The target is a bacterial GCN5-related N-acetyltransferase.

Target sequence: MPLTWREATAADLPLLAEWNHQLIRDEGHRNAMTVPELIERMQGWLRAEYQAIVFCAAGEPVAYALYRHDDESLYLRQFFVRRDRRRLGLGRAAITALRHEIWPQETRLTLDVLCGNTAGIAFWHAVGYRDYCLTLEIPPA

Starting nanobody, numbered sequentially along the chain: QVQLQESGGGLVQPGGSLRLSCAASGTGSGLYGAGWYRQAPGKERELVASISRSGYTLYAESVEGRFTISRDNVKNTLYLQMNSLKPEDTAMYYCRDIGRNSWGQGTQVTVSS

Structure prediction before any mutation:
Amino acid sequence: MPLTWREATAADLPLLAEWNHQLIRDEGHRNAMTVPELIERMQGWLRAEYQAIVFCAAGEPVAYALYRHDDESLYLRQFFVRRDRRRLGLGRAAITALRHEIWPQETRLTLDVLCGNTAGIAFWHAVGYRDYCLTLEIPPA
Amino acid sequence: QVQLQESGGGLVQPGGSLRLSCAASGTGSGLYGAGWYRQAPGKERELVASISRSGYTLYAESVEGRFTISRDNVKNTLYLQMNSLKPEDTAMYYCRDIGRNSWGQGTQVTVSS
Repeated sequence: MPLTWREATAADLPLLAEWNHQLIRDEGHRNAMTVPELIERMQGWLRAEYQAIVFCAAGEPVAYALYRHDDESLYLRQFFVRRDRRRLGLGRAAITALRHEIWPQETRLTLDVLCGNTAGIAFWHAVGYRDYCLTLEIPPA
Repeated sequence: QVQLQESGGGLVQPGGSLRLSCAASGTGSGLYGAGWYRQAPGKERELVASISRSGYTLYAESVEGRFTISRDNVKNTLYLQMNSLKPEDTAMYYCRDIGRNSWGQGTQVTVSS
């Protein structure tokens, strides 16, 4: 199943924002933004320091990755596989394409995952990420 | 600090051909995901063609069958062969290192009789 890829454009914003809305729910984030608000944020990010790659199978968008370059690392902020296409290996195939075809080999790769997202943590370990540090919080009163 | 230098632009008649080159330096392990983009006056920058490290290509519909992207990984150079040029291909053409989010300065292509 060959994945193709392209950089996202402004025409992709409604799709990516809808997928981001689903991603927020899938991972249990405390973010209440609406799809229109997510469109505005994504547009702002893509006009500044973020890039997004859209992955397609048979011409149909199936996943996206949103990332940026920090000083010494490439930070993956969002990664989403379409809900009806999961458990088919597309997530691993997309990360493999990023690592071997798109991203430079010399760059340290980083991301954040919520502690309660055990399935996400298992996925990231399986594709080659390992734990580096913990972010701890004292929630506001 | 990647540097990308485009060359090969110019003035050409409709139906003509041009070959653009992009020499990359400062790439470390070389170019990975890369592509050509273009911007006509008053329009947004758009993808023309992209290519993966292993040679997987993608073309905009408007150029498919007329343009060919290619790469030389030994020289770290990206090419765009443009055939059957049309006036609507007139634009500034930019080389892009997609993996490092870097752009070249651009080379002008003008197609007019």

All structures and outcomes here are computed, and none rests on a measured affinity.

The first variant carries Asn101→Lys in the binder's CDR3. Should this substitution be made, recognition of the target is predicted to deteriorate relative to the starting sequence. Asn101 rests against target Gln51. The lysine keeps that contact, extends to Glu49 and Tyr50, and hydrogen-bonds to the target backbone at Ala48 and Tyr50. These added contacts do not explain the decline, and Asn101 stays.

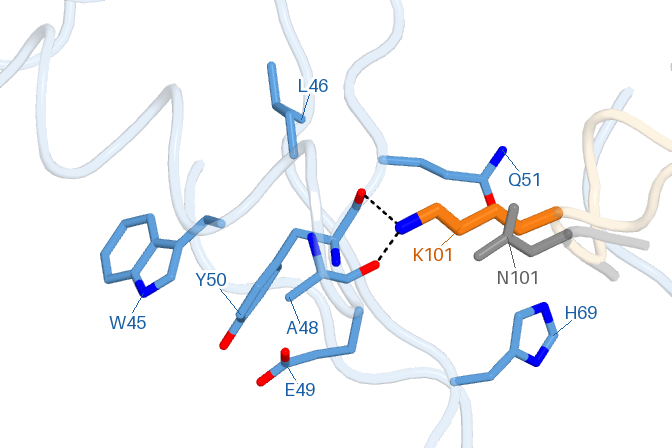
Asn101→Lys near target Ala48, Glu49, Tyr50 and Gln51, with the old side chain in gray, the new one in orange and target residues in blue. These views use one predicted model apiece and draw its polar contacts as dashes; the discussion ignores those that don't recur across predictions.

After Ser52→Asn in CDR2, predicted binding is worse than that of the parent sequence, the best design so far. Ser52 lies against target Trp5 and Glu101 and hydrogen-bonds to the glutamate. Asparagine touches both but makes no such bond, and the backbone bond from binder Gly99 to target His69 also disappears. The larger side chain may crowd this spot and shift the binder, so the substitution is dropped.

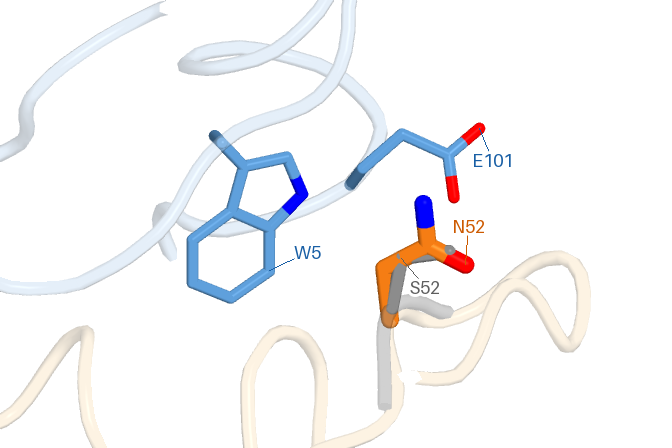
Ser52→Asn beside target Trp5 and Glu101.

Ala34→Val in CDR1 probably leaves the binder holding the target about as tightly as the parent sequence does, according to the prediction. Neither side chain makes a lasting contact with the target, which may be why the extra methyl groups matter so little. Ala34 is retained.

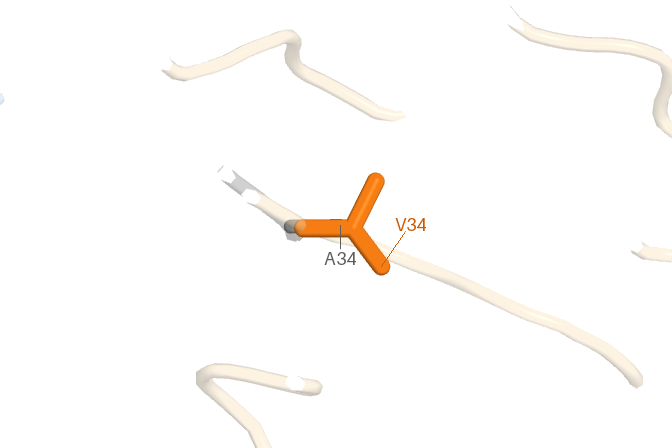
Ala34→Val, with no target residue close enough to be drawn.

With Ile98→Leu in CDR3, the modelled complex is likely far looser than with the parent sequence. Ile98 sits against target Trp5 and Glu7, while its backbone hydrogen-bonds to Gln51. The leucine variant cannot be placed reliably on the target. Since the two residues are equal in size and similarly hydrophobic, shape is the likely cause: leucine branches one carbon farther from the backbone. The parent sequence stands.

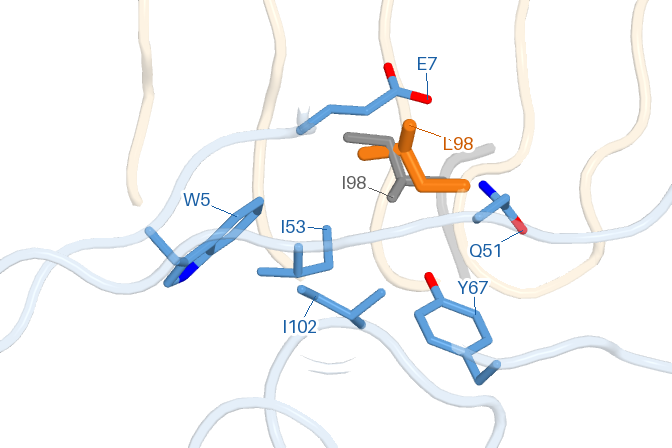
Ile98→Leu among target Trp5, Glu7, Gln51, Ile53, Tyr67 and Ile102.

Against the target, the Thr27→Tyr variant is predicted to perform on par with the parent sequence. Thr27, in CDR1, only grazes target Glu106, and the tyrosine finds no steady partner. The bond from binder Gly99 to target His69 is lost here too, which suggests that losing it need not be costly. The tyrosine is not carried forward.

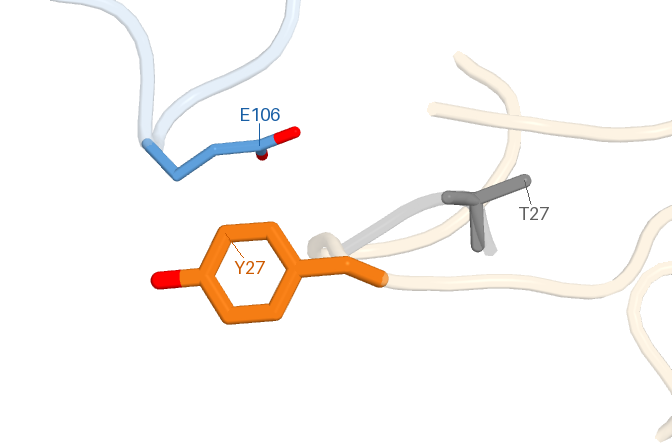
Thr27→Tyr near target Glu106, with the old binder laid onto the new pose.

For Ser50→Phe in CDR2, the computation gives much weaker binding than for the parent sequence. Ser50 has no persistent target contact, yet with phenylalanine no dependable binding pose emerges. A broad, rigid ring may not fit the space near target Trp5, although there are no contacts to confirm this. Ser50 stays.

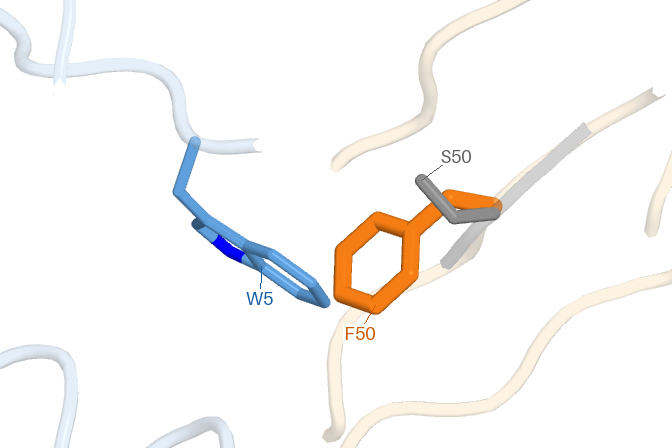
Ser50→Phe near target Trp5, with the variant laid onto the earlier design's pose.

Should Gly33→Asp be made in CDR1, recognition of the target is expected to deteriorate sharply. Gly33 hydrogen-bonds, backbone to backbone, with target Glu101 and Ile102, whereas the variant has no trustworthy placement. So close an approach of the main chains probably leaves little room for a side chain, particularly an acidic one next to a target glutamate. The glycine is kept.

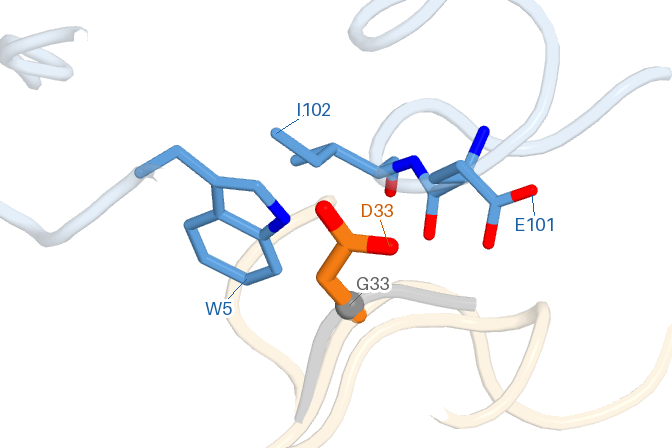
Gly33→Asp near target Trp5, Glu101 and Ile102, with the variant laid onto the earlier design's pose.

Predicted binding after Ile98→Arg is far worse than that of the parent sequence. Where isoleucine meets target Trp5, Glu7 and Gln51, the arginine variant settles into no convincing arrangement. Arginine could in principle pair with Glu7, but the site appears to need a compact hydrophobic group more than a long, charged one. The substitution is set aside.

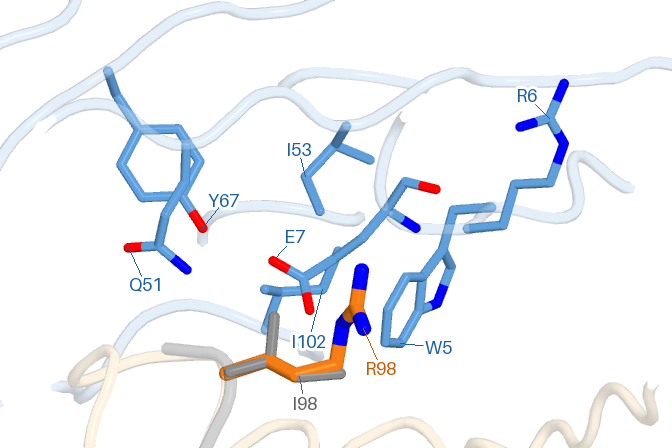
Ile98→Arg near target Trp5, Glu7, Gln51 and Ile102, with the variant laid onto the earlier design's pose.

In the model, Ser29→Arg in CDR1 probably leaves the binder attached much less tightly than the parent sequence. Ser29 hydrogen-bonds to the backbone of target Gln105, and to Glu106 through both its side chain and its backbone. The variant's pose is uncertain. The bulky guanidinium group may be hard to accommodate against this target loop, despite a charge complementary to Glu106. Ser29 remains.

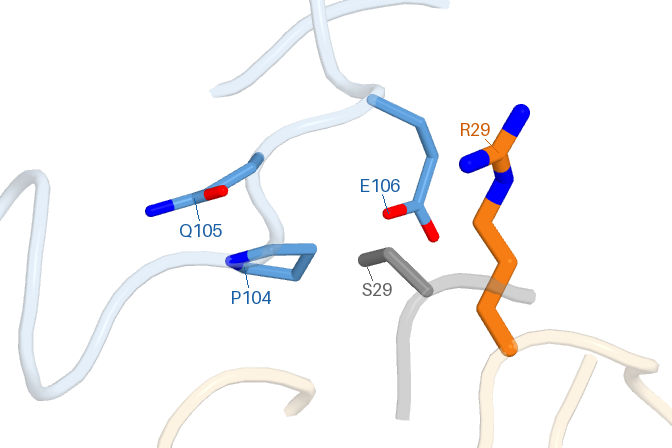
Ser29→Arg beside target Pro104, Gln105 and Glu106.

The predicted complex with Ser29→Asp is likely looser than with the parent sequence. Again no reliable pose shows what becomes of the serine's bonds to target Gln105 and Glu106. One possibility is that the short aspartate holds its negative charge near Glu106 with little freedom to turn away. The parent sequence is unchanged.

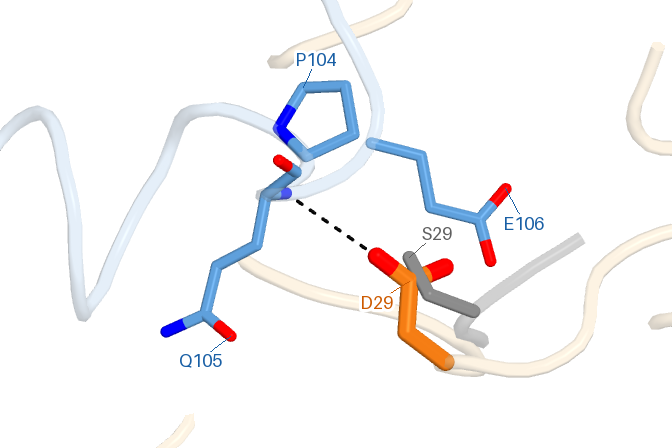
Ser29→Asp beside target Pro104, Gln105 and Glu106.

The Ser52→Ile variant performs worse against the target than the parent sequence in the prediction. Like asparagine, isoleucine stays against target Trp5 and Glu101 without the serine's hydrogen bond, and binder Gly99 loses its bond to target His69. A polar and a nonpolar replacement thus fare alike, which points to their greater size as the shared problem. Isoleucine is not adopted.

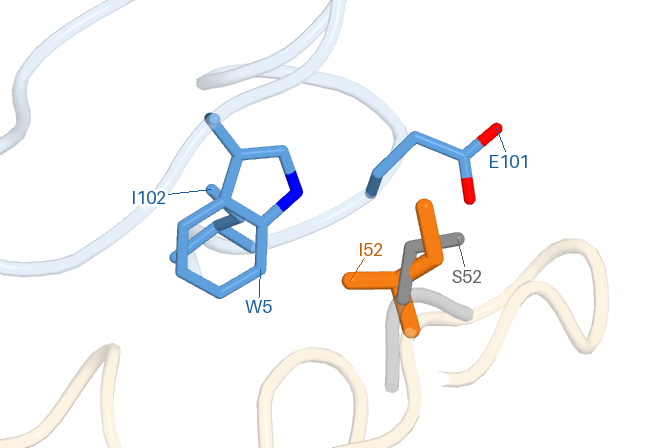
Ser52→Ile beside target Trp5, Glu101 and Ile102.

Computed binding for Gly28→Ile in CDR1 is far weaker than for the parent sequence. Gly28 only brushes target Glu106, and the variant cannot be positioned with confidence. That marginal contact does not account for so large an effect; the loop may need glycine's flexibility or small size to present neighbouring Ser29. Gly28 stays.

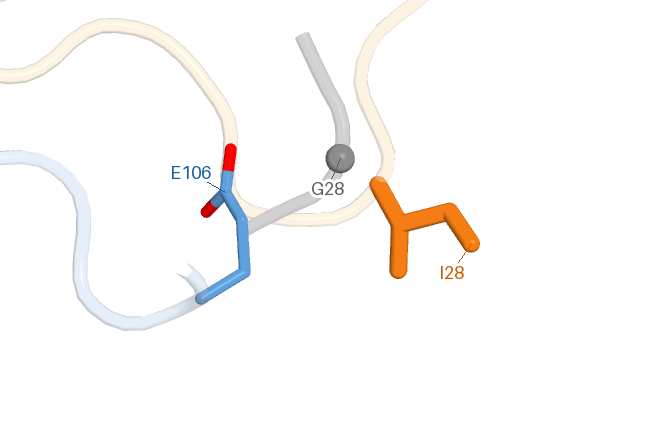
Gly28→Ile near target Glu106, with the variant laid onto the earlier design's pose.

Should Ile98→Val be made, recognition of the target is predicted to improve. Valine keeps the contact with target Glu7 and the backbone bond to Gln51, though in this model it no longer leans on Trp5. It is one carbon smaller than isoleucine and likewise branches at the beta carbon. Taken with the leucine and arginine results, this suggests a preference for a compact, beta-branched side chain. The variant becomes the parent sequence.

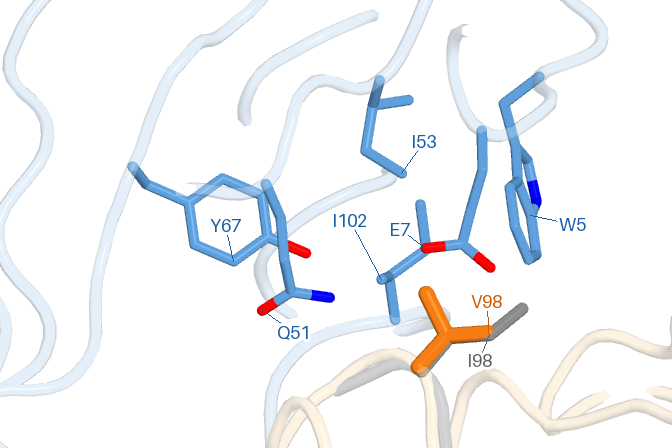
Ile98→Val among target Trp5, Glu7, Gln51, Ile53, Tyr67 and Ile102.

After Ser52→Gly, modelled binding is better than that of the parent sequence bearing Val98. The serine's hydrogen bond to target Glu101 is gone, and its packing against Trp5 and Glu101 dwindles to a light touch. That bond therefore looks dispensable. With both larger residues faring worse, a plausible reading is that less bulk lets the neighbouring CDR2 residues settle around Glu101. Gly52 joins Val98 in the parent sequence.

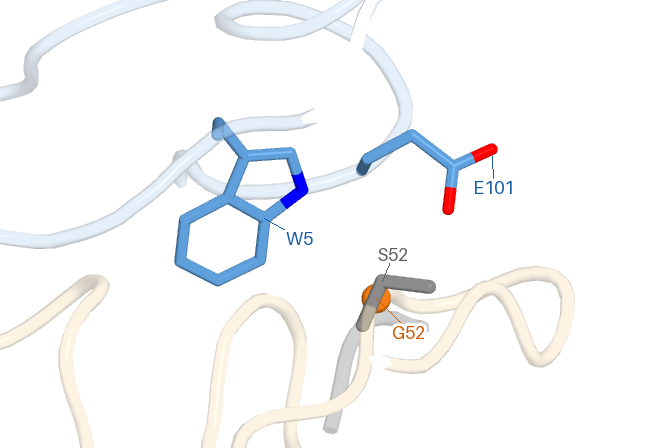
Ser52→Gly beside target Trp5 and Glu101.

Ser29→Glu is expected to leave the binder holding the target about as tightly as the updated parent sequence. There, Ser29 hydrogen-bonds to target Glu106. Glutamate lies along Pro104, Gln105 and Glu106 and bonds to the backbone of the latter two, but it also brings a like charge close to Glu106, so gains and repulsion may cancel. Its extra reach could explain why it is tolerated where aspartate is not, though the parent sequences also differ. Ser29 is retained.

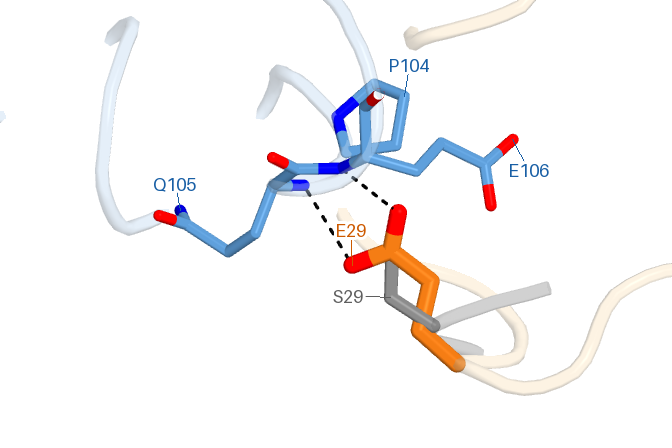
Ser29→Glu beside target Pro104, Gln105 and Glu106.

With Ser50→Arg, the computed complex is likely about as tight as with the parent sequence. Ser50 now just reaches target Trp5, whereas arginine rests on that residue and hydrogen-bonds to its backbone. A flexible chain may find room that phenylalanine's ring could not in the earlier parent sequence, but the new contacts bring no clear benefit. Ser50 stays.

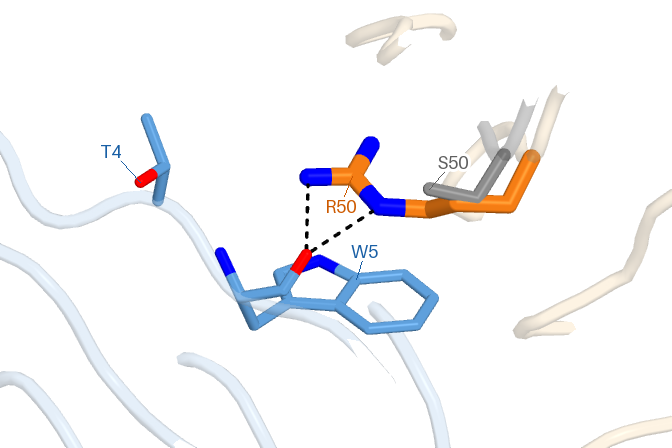
Ser50→Arg beside target Thr4 and Trp5.

Against the target, the Tyr56→Gly variant is predicted to outperform the parent sequence. Tyr56, in CDR2, makes only glancing contact with target Glu101, and glycine makes none that persists. The contacts leave the gain unexplained, though a glycine might ease the turn of the loop. Gly56 is carried forward with Gly52 and Val98.

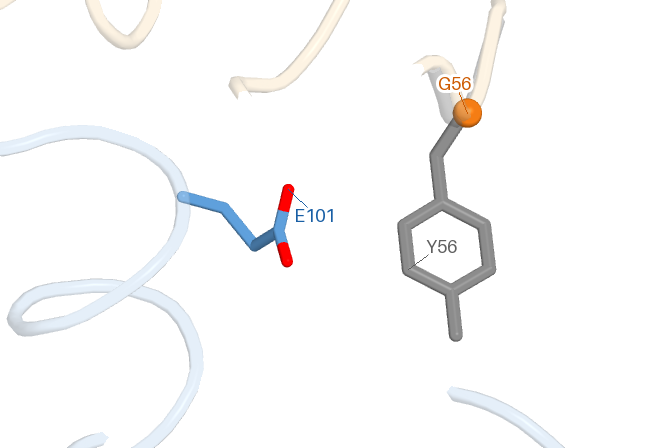
Tyr56→Gly near target Glu101.

For Arg96→Gln in CDR3, the computation gives far weaker binding than for the parent sequence. Arg96 forms a salt bridge with target Glu7, which glutamine replaces with a hydrogen bond from a neutral side chain. Binder Val98 gains a contact with target Ile102, but this does not compensate. The positive charge opposite Glu7 appears to be important, and Arg96 is kept.

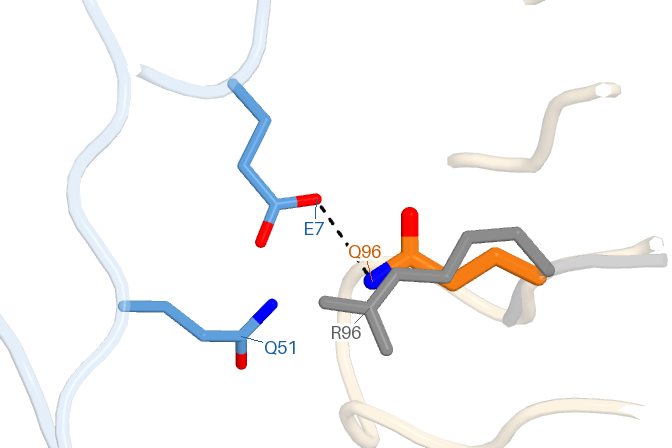
Arg96→Gln near target Glu7 and Gln51.

The best design overall combines Ser52→Gly, Tyr56→Gly and Ile98→Val. It is predicted to bind far better than the starting nanobody, and its interface is modelled with confidence.

Final sequence: QVQLQESGGGLVQPGGSLRLSCAASGTGSGLYGAGWYRQAPGKERELVASIGRSGGTLYAESVEGRFTISRDNVKNTLYLQMNSLKPEDTAMYYCRDVGRNSWGQGTQVTVSS

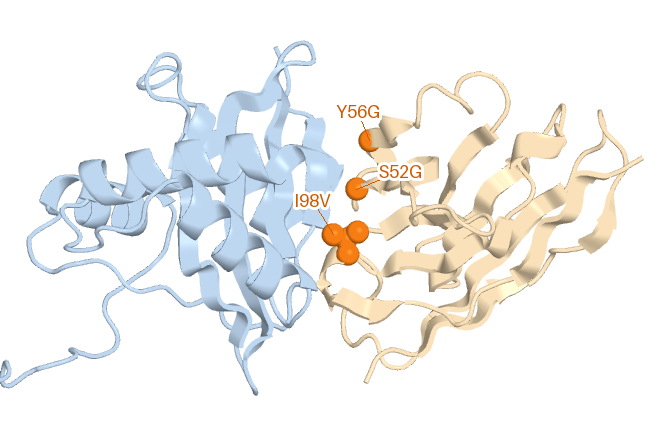
The whole final complex, with the target in pale blue, the binder in pale orange and the changes Ser52→Gly, Tyr56→Gly and Ile98→Val as orange spheres.

The predictions favor a binder that engages two patches of this target. One runs from target His100 to Glu106, where a helix gives way to a loop. Binder Tyr32 lies along this stretch, Gly33 pairs with its backbone, and Arg53 and Ser54 hydrogen-bond to target Glu101. Binder Ser29 bonds to target Gln105 and Glu106, while binder Arg100 forms a salt bridge with Glu106. Glycine is favored at binder positions 28 and 33 and a small polar residue at 29, where glutamate is also tolerated. Tyr32, Arg53, Ser54 and Arg100 have not been varied, so their roles rest on modelled contacts alone.

The other patch lies on the target strands bearing Trp5, Arg6, Glu7, Gln51 and His69. Here the predictions favor a positive charge at binder position 96 and a compact, beta-branched hydrophobic residue at 98, where valine touches both Trp5 and Glu7 in the final model. Binder Tyr37, Leu58, Gly99 and Asn101 complete this side of the interface.

The changes to avoid in the binder, on these predictions, are added bulk at 28, 33 or 52, arginine or aspartate at 29, an aromatic ring at 50, loss of charge at 96, leucine or arginine at 98, and lysine at 101. Extra contacts alone are a poor guide. Every predicted gain comes from a smaller residue, glycine at 52 and 56 and valine at 98, with the salt bridges and backbone pairing preserved.